# Fitting a small helical binder to RuvA

How does a small protein grip a surface where hydrophobic patches lie among positive charges and exposed backbone? Nonpolar side chains need something to lie against, while polar groups need partners to replace the water they lose. Here that surface belongs to Helicobacter pylori RuvA, a Holliday junction branch migration protein, and the binder has 66 residues, with two helices joined by an acidic loop.

Target sequence: MIVGLIGVVEKISALEAHIEVQGVVYGVQVSMRTVALLQVGQKARLKILQVIKEDAHLLYGFLEEGEKILFERLLKINGVGGRIALAILSSFSPNEFENIIATKEVKRLQQVPGIGKKLADKIMVDLIGFFIQDENRPARN

Starting binder: EEEKAEEVFELIREFGSDFFEFLRELFKEEEDADDDDDFSKNYRGYYRFFRIFLAALAKNIRRILQ

The two are predicted to dock like this:
């Protein structure tokens, strides 16, 4: 199970980074906010969520553990897949997102592409308890 | 000088290809989600997403040109 990649950024695109580790290049799905912080030719340390499906092997990458934890939580919501979760993380920092949930700004969730009214309401209801019950878990970074 | 121009062009092509493929797949997933009341209201989301894309692209173009 791949849980981290530490290597040189070989190539980037809008939502993907290629990380070279000792001659092996890994394709990693990342948020656009993460791409903005990466530099080709520089060393990067990414937390990895590996998702293995019957017909797909995906690596999702994060600069901070809090982002990975939020991404994993979002995937548990029925109707939220990897692309919608990356769109959320591309649109808001973890702190911004936590505040949106805490203040029940459902319309701000609808401003994420792929999230309509029904899904936004579902996300709100599902996550309000997550942040309230885990007061000591910071959504920092 | 000409190598930097080619590098910028390739970056724009790679960023653009990936971004619009991502949007295309999101649109397909939205149609499958059976929530058709969001189509007209979601333009702010796509516009905001596009602005984030442009910011990331511009930052990387500046790095090449330095």
């Amino acid at each position: 199970m791949i849980v981290g990649l530490i290597g040189v950024v070989e190539k980037i695109s809008a939502l993907e980074a290629h990380i070279e580790v000792q001659g092996v290049v890994y394709g990693v799905q990342v948020s656009m906010r993460t791409v903005a912080l990466l530099q080709v030719g520089q060393k990067a340390r990414l937390k990895i969520l590996q998702v293995i499906k019957e017909d797909a092997h995906l690596l999702y990458g994060f600069l901070e553990e809090g982002e990975k934890i939020l991404f994993e939580r979002l995937l548990k919501i029925n109707g939220v897949g990897g692309r919608i979760a990356l769109a959320i993380l591309s649109s808001f920092s973890p702190n911004e997102f936590e505040n949106i949930i805490a203040t029940k700004e459902v319309k701000r969730l609808q401003q994420v592409p792929g999230i309509g009214k029904k899904l936004a309401d579902k996300i709100m209801v599902d996550l309000i308890g997550f942040f309230i019950q885990d007061e000591n878990r910071p959504a920092r970074n | 000088e000409e190598e930097k121009a080619e590098e910028v062009f390739e970056l724009i092509r790679e960023f653009g290809s990936d971004f619009f493929e991502f949007l295309r797949e999101l649109f397909k997933e939205e149609e499958d989600a059976d929530d058709d009341d969001d189509f007209s209201k979601n333009y702010r989301g796509y516009y905001r997403f596009f602005r984030i894309f442009l910011a990331a692209l511009a930052k990387n173009i500046r790095r090449i040109l330095q």

Every structure and effect on binding described here is computed, not measured. Each step edits the template, meaning the best design so far.

## 1. Phe19→Asp/Asp35→Glu/Arg44→Gln/Arg63→Leu

Is this variant predicted to bind worse than the template? Yes, far worse, and it finds no reliable placement. In the template, Phe19 rests on the target's Ala14 and Met32, and Arg63 hydrogen-bonds to the target's Leu38 backbone. Burying a charge at 19 or losing that bond could be costly, though the other edits may contribute.

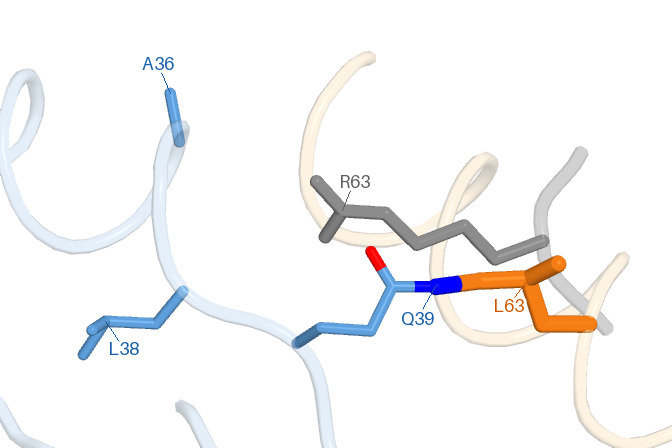
Arg63→Leu near the target's Ala36, Leu38 and Gln39, with the old side chain gray, the new one orange and target residues blue. The close-ups each come from a single predicted structure, whose polar contacts are dashed; the discussion ignores those that don't recur across predictions.

## 2. Asp38→Met

Is this a predicted improvement or a regression? Neither; it performs about on par, so the template stays. The binder's loop residue Asp38 touches the target's Gly116 and bonds to its Lys117 backbone. Methionine makes no lasting contact, suggesting that this attachment is dispensable.

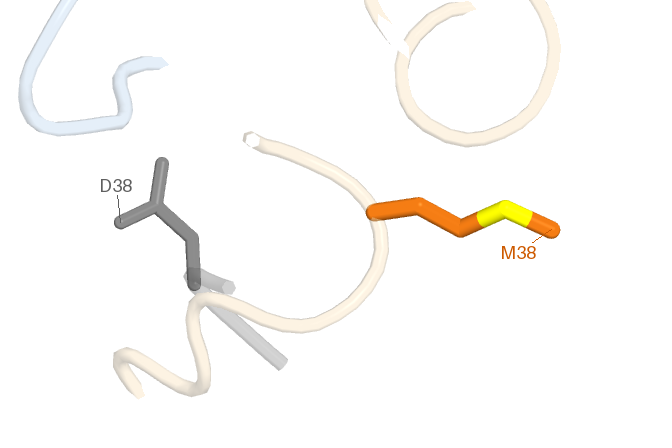
Asp38→Met, with the old binder laid onto the new pose and no target residue close enough to draw.

## 3. Gly45→Ala

Does the model make this a better, worse or equivalent binder? Better, and it becomes the template. Gly45, in the second helix, only grazes the target, whereas alanine settles against the target's Gln111 and Pro113. The binder's Arg48 also gains a hydrogen bond to Gln111, although some bonds elsewhere disappear. The methyl group probably fills a small gap and may steady the helix.

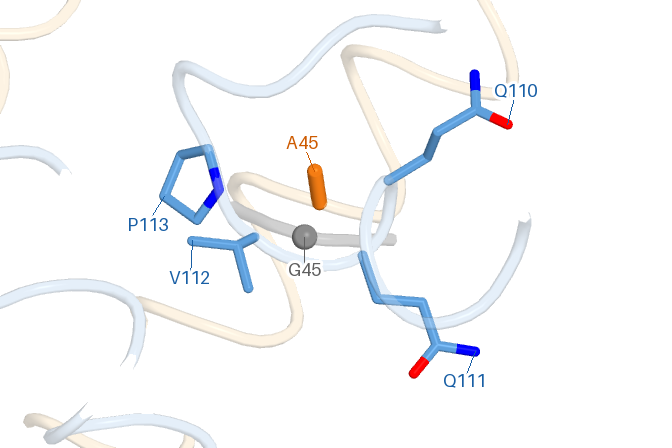
Gly45→Ala beside the target's Gln110, Gln111, Val112 and Pro113.

## 4. Leu26→Gln/Ala56→Phe

Which way is affinity expected to move? Sharply downward, with no dependable pose. Leu26, in the first helix, lies against the target's Arg83, Ile84 and Pro113, a patch probably ill-suited to a polar amide. Ala56 just brushes the target's Met32 and Ala36, where a ring might not fit. Either edit could be responsible.

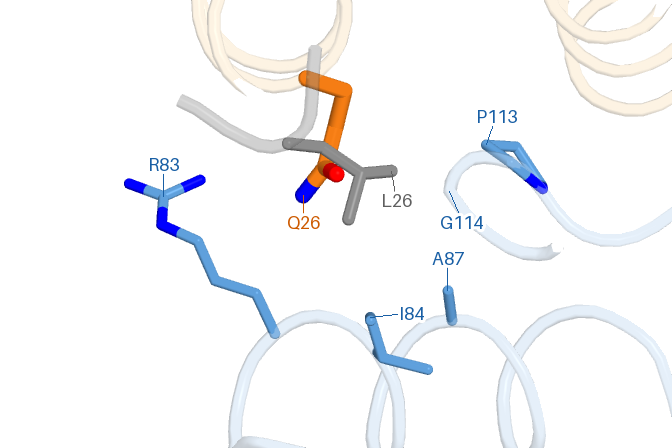
Leu26→Gln among the target's Arg83, Ile84, Ala87, Pro113 and Gly114.

## 5. Phe15→His/Leu26→Phe/Asp34→Arg/Arg48→Ala

Is modelled binding weaker than the template's? Yes, much weaker. Phe26 keeps leucine's partners and adds the target's Gly114, while His15 bonds to the target's Ile12 backbone but leaves Ala14 and Val35. Ala48 cannot hydrogen-bond to the target's Gln111, and the binder's Glu29 loses its salt bridge to Arg83. Those lost polar links may outweigh the gains.

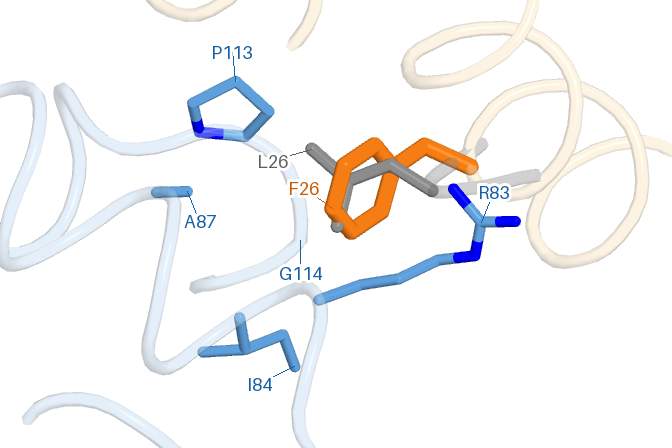
Leu26→Phe with the target's Arg83, Ile84, Ala87, Pro113 and Gly114.

## 6. Glu25→Tyr/Glu29→Trp/Tyr46→Ser/Arg48→Tyr

Does predicted binding improve or regress? It regresses badly, and no convincing complex forms. Both template glutamates lie against the target's Arg83, with Glu29 forming a salt bridge, and aromatic rings cannot supply that negative charge. Serine also removes the ring that Tyr46 lays on the target's Pro113. The causes cannot be separated.

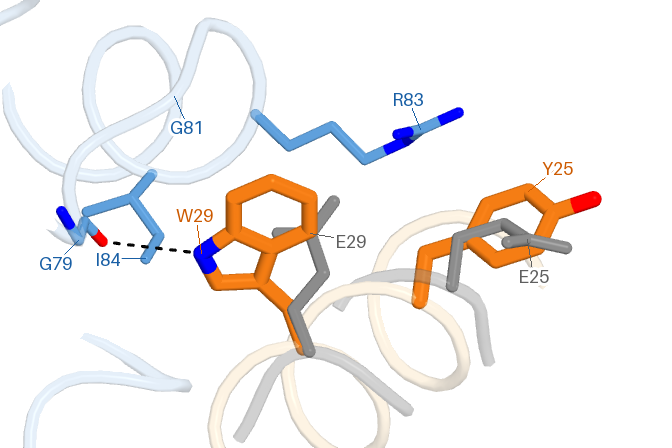
Glu29→Trp and Glu25→Tyr near the target's Gly79, Gly81, Arg83 and Ile84.

## 7. Ala45→Leu

Is the computed result a better, worse or equivalent binder? Worse, so alanine stays. Leucine still touches the target's Gln111 but loses Pro113, and the binder's Arg48 shifts from Gln111 to the target's Ser91 backbone. Since alanine outperforms both glycine and leucine, the space seems to suit a methyl group and little more.

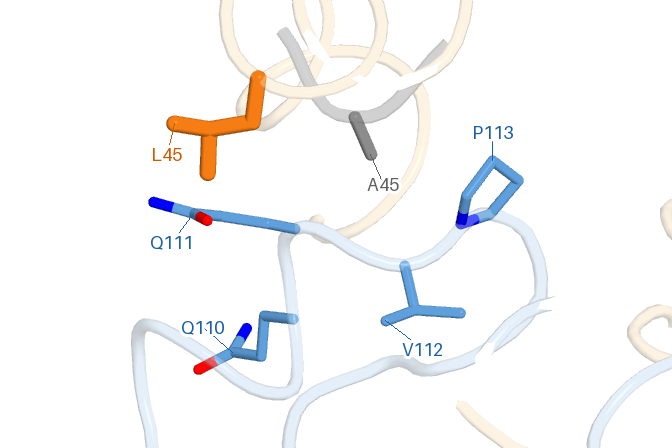
Ala45→Leu beside the target's Gln110, Gln111, Val112 and Pro113.

## 8. Phe22→Val/Glu25→Leu/Phe49→Val/Ala56→Leu

In which direction does predicted affinity shift? Steeply down, without a credible pose. In the template, Phe22 covers the target's Leu15, Arg83 and Leu86, while Phe49 spans its Met32, Ala87, Ser90 and Pro113. Valines probably fall short of these surfaces and suit helices poorly, though the two new leucines may share the blame.

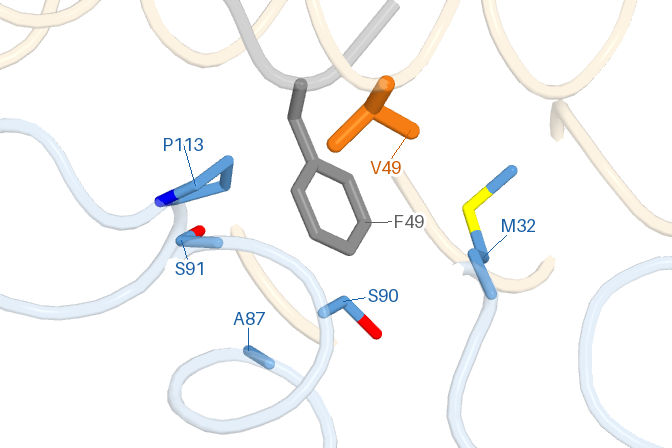
Phe49→Val facing the target's Met32, Ala87, Ser90, Ser91 and Pro113.

## 9. Asp18→Leu

Is this variant expected to bind less well? Yes, far less well, and its placement becomes uncertain. Asp18, in the first helix, hydrogen-bonds to the target's Ser13 and the backbone of Ala14, Leu15 and Glu16. Leucine is similar in size but accepts no such bonds. This lone edit suggests that the carboxylate is an anchor, despite the like charge of Glu16 nearby.

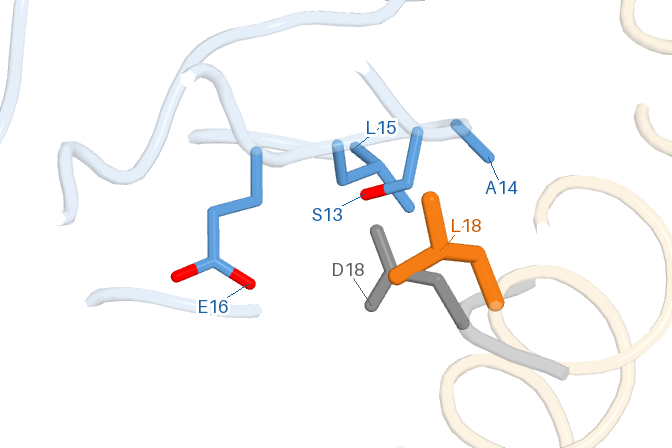
Asp18→Leu, with the variant laid onto the earlier design's pose beside the target's Ser13, Ala14, Leu15 and Glu16.

## 10. Phe49→Met

Is this an improvement or a regression in the model? Neither; it is roughly level, and Phe49 stays. Methionine reaches the same target residues: Met32, Ala87, Ser90 and Pro113. Hydrophobic reach apparently matters more here than aromaticity.

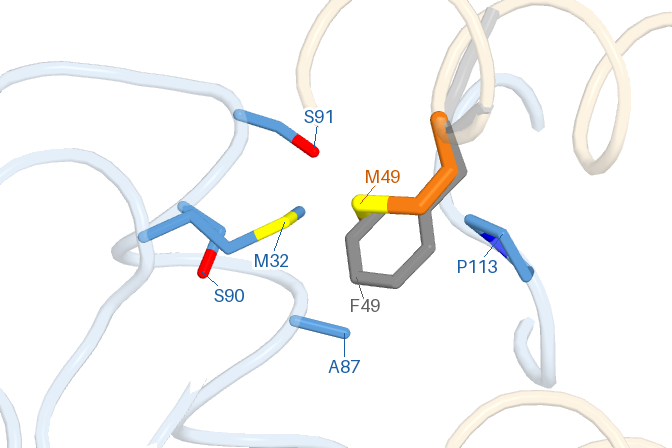
Phe49→Met facing the target's Met32, Ala87, Ser90, Ser91 and Pro113.

## 11. Phe15→Ser/Glu30→Gln

Should we expect a better, worse or equivalent binder? Better, and both edits enter the template. Ser15 keeps only the target's Ser13, giving up Ile12, Ala14 and Val35, while the binder's Asp18 now rests against Ala14. Gln30 retains the target's Gly114 and adds Ile84, perhaps because a neutral amide tolerates that nonpolar neighbour better. Neither edit can be credited alone, but the ring at 15 appears unnecessary.

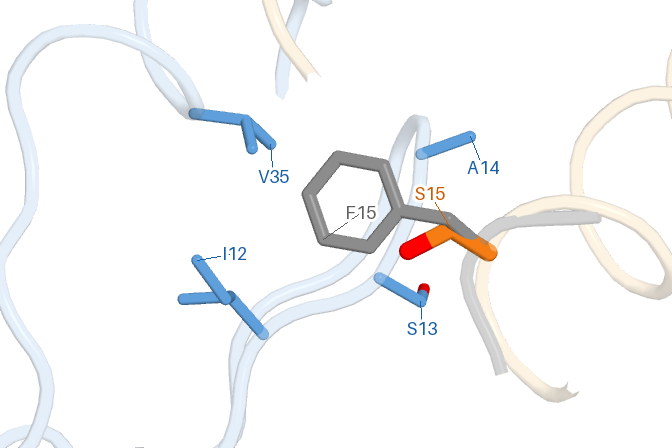
Phe15→Ser near the target's Ile12, Ser13, Ala14 and Val35.

## 12. Glu29→Met/Phe39→Leu/Asn60→Tyr/Arg63→Glu

Where does computed affinity go? Far downward. Tyr60 gains hydrogen bonds to the target's Val35 and Leu38 backbone, but Glu63 cannot donate those that arginine makes to Ala36 and Leu38. Met29 forfeits the salt bridge to the target's Arg83, and the binder's Leu39 loses touch with Gly114. Asp18 also loses its backbone bonds to the target, so the damage seems widespread.

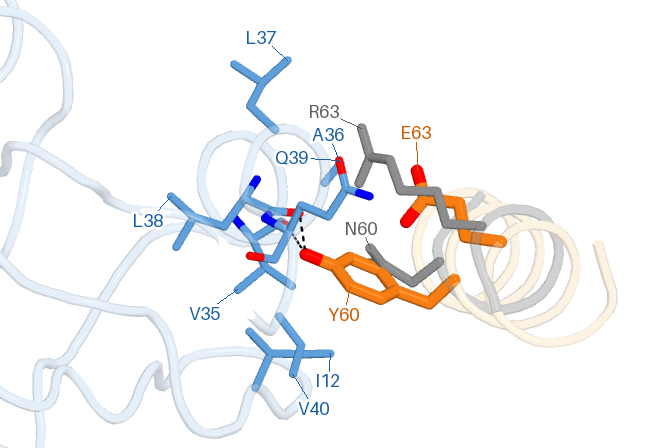
Asn60→Tyr and Arg63→Glu beside the target's Ile12 and its stretch from Val35 to Val40.

## 13. Phe22→Gln/Asp37→Pro/Phe39→Arg/Arg48→Trp

Is this predicted to be a poorer binder than the template? Yes, it is poorer. Gln22 hydrogen-bonds to the target's Arg83 but abandons Leu86 and Ala87. Pro37 loses aspartate's bonds to the target backbone from Lys117 to Leu119, and the binder's Arg39 leaves Gly114. Trp48 spreads over the target's Ser91, Phe92 and Gln111, apparently without making up the loss.

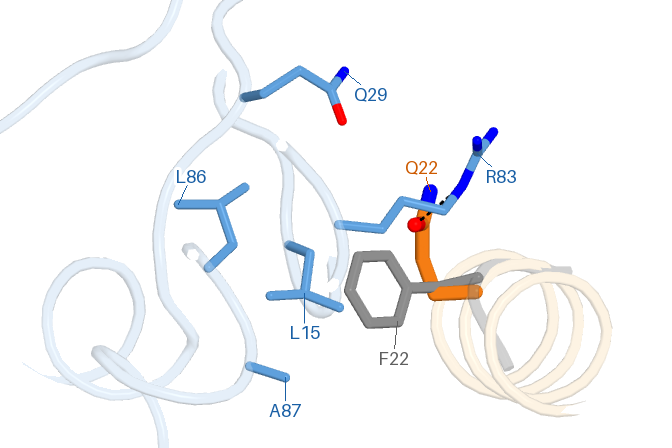
Phe22→Gln among the target's Leu15, Gln29, Arg83, Leu86 and Ala87.

## 14. Leu26→Pro/Tyr46→Thr

Does modelled binding advance or regress? It regresses greatly. Both original side chains lie on the target's Pro113, and neither replacement keeps a stable contact. Proline may also distort the first helix, which would fit the binder's Glu29 losing its salt bridge to Arg83, although Glu25 gains one.

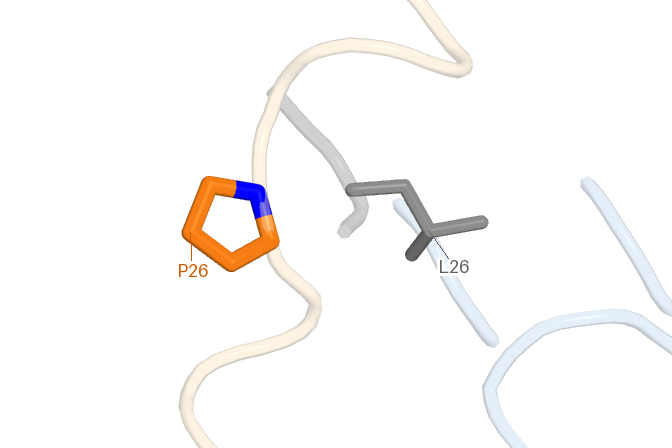
Leu26→Pro, with the old binder laid onto the new pose and no target residue near enough to draw.

## 15. Phe22→Tyr/Leu23→Asn/Tyr46→Phe/Ala56→Lys

Is the prediction better, worse or equivalent binding? Much worse, with no trustworthy pose. Tyr22 brings a hydroxyl toward the target's Leu15 and Leu86, Asn23 replaces a hydrophobic contact with its Pro113, and Lys56 puts a long, charged chain near its Met32. Phe46 loses only a hydroxyl. Misplaced polarity is a plausible but unproven cause.

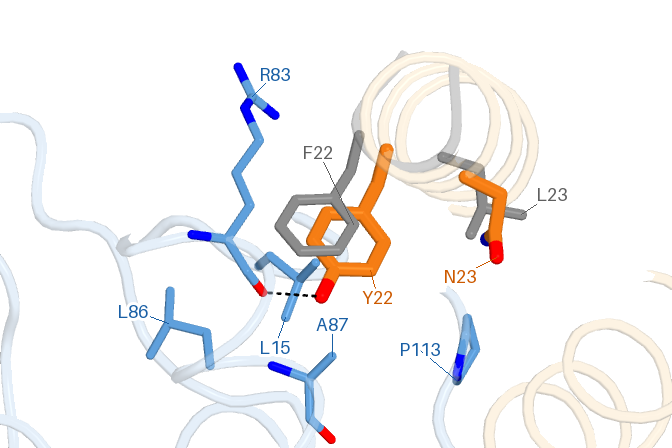
Phe22→Tyr and Leu23→Asn near the target's Leu15, Arg83, Leu86, Ala87 and Pro113.

## 16. Asp18→Glu/Lys41→Thr/Ala58→Gly/Asn60→Gln

Which way is affinity likely to shift? Upward in the prediction, and all four edits are kept. Glu18 preserves the hydrogen bonds to the target's Ser13, Ala14 and Leu15, and now also leans on Leu15. Gln60 stays on the target's Ile12 and reaches the Val35 and Leu38 backbone, as tyrosine does in step 12, but here the binder's Arg63 remains. Thr41 and Gly58 make little or no contact. The longer polar side chains may explain the gain, though no edit is tested alone.

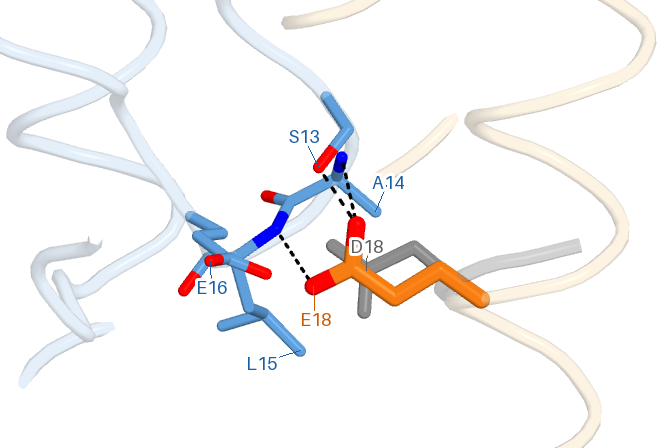
Asp18→Glu beside the target's Ser13, Ala14, Leu15 and Glu16.

## What does this target want from a binder?

The best design comes from step 16 and is predicted to bind far better than the start. It carries Phe15→Ser/Asp18→Glu/Glu30→Gln/Lys41→Thr/Gly45→Ala/Ala58→Gly/Asn60→Gln.

Final binder: EEEKAEEVFELIRESGSEFFEFLRELFKEQEDADDDDDFSTNYRAYYRFFRIFLAALGKQIRRILQ

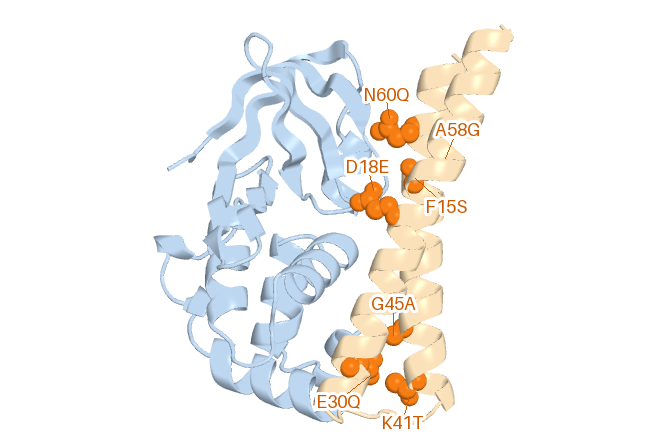
The final complex, with the target pale blue, the binder pale orange and side chains that differ from the start as orange spheres.

Single edits give the clearest guidance. The predictions favor a carboxylate at binder position 18 for the target's Ser13 loop, alanine at 45 beside the target's Gln111, and a large hydrophobe, phenylalanine or methionine, at 49. Leucine is disfavored at both 18 and 45.

Combined edits and the final contacts support the rest more tentatively. The binder's Phe19, Phe22, Leu26 and Tyr46 cover the target's Met32, Leu15, Ile84 and Pro113. Around them, glutamates at 25 and 29 pair with the target's Arg83, aspartates at 35 and 37 hold the target backbone around Lys117, and Gln60 and Arg63 donate bonds to the target backbone around Leu38. The predictions favor keeping these partners and a small residue at 56, while avoiding polar groups in the hydrophobic centre and proline within the helices.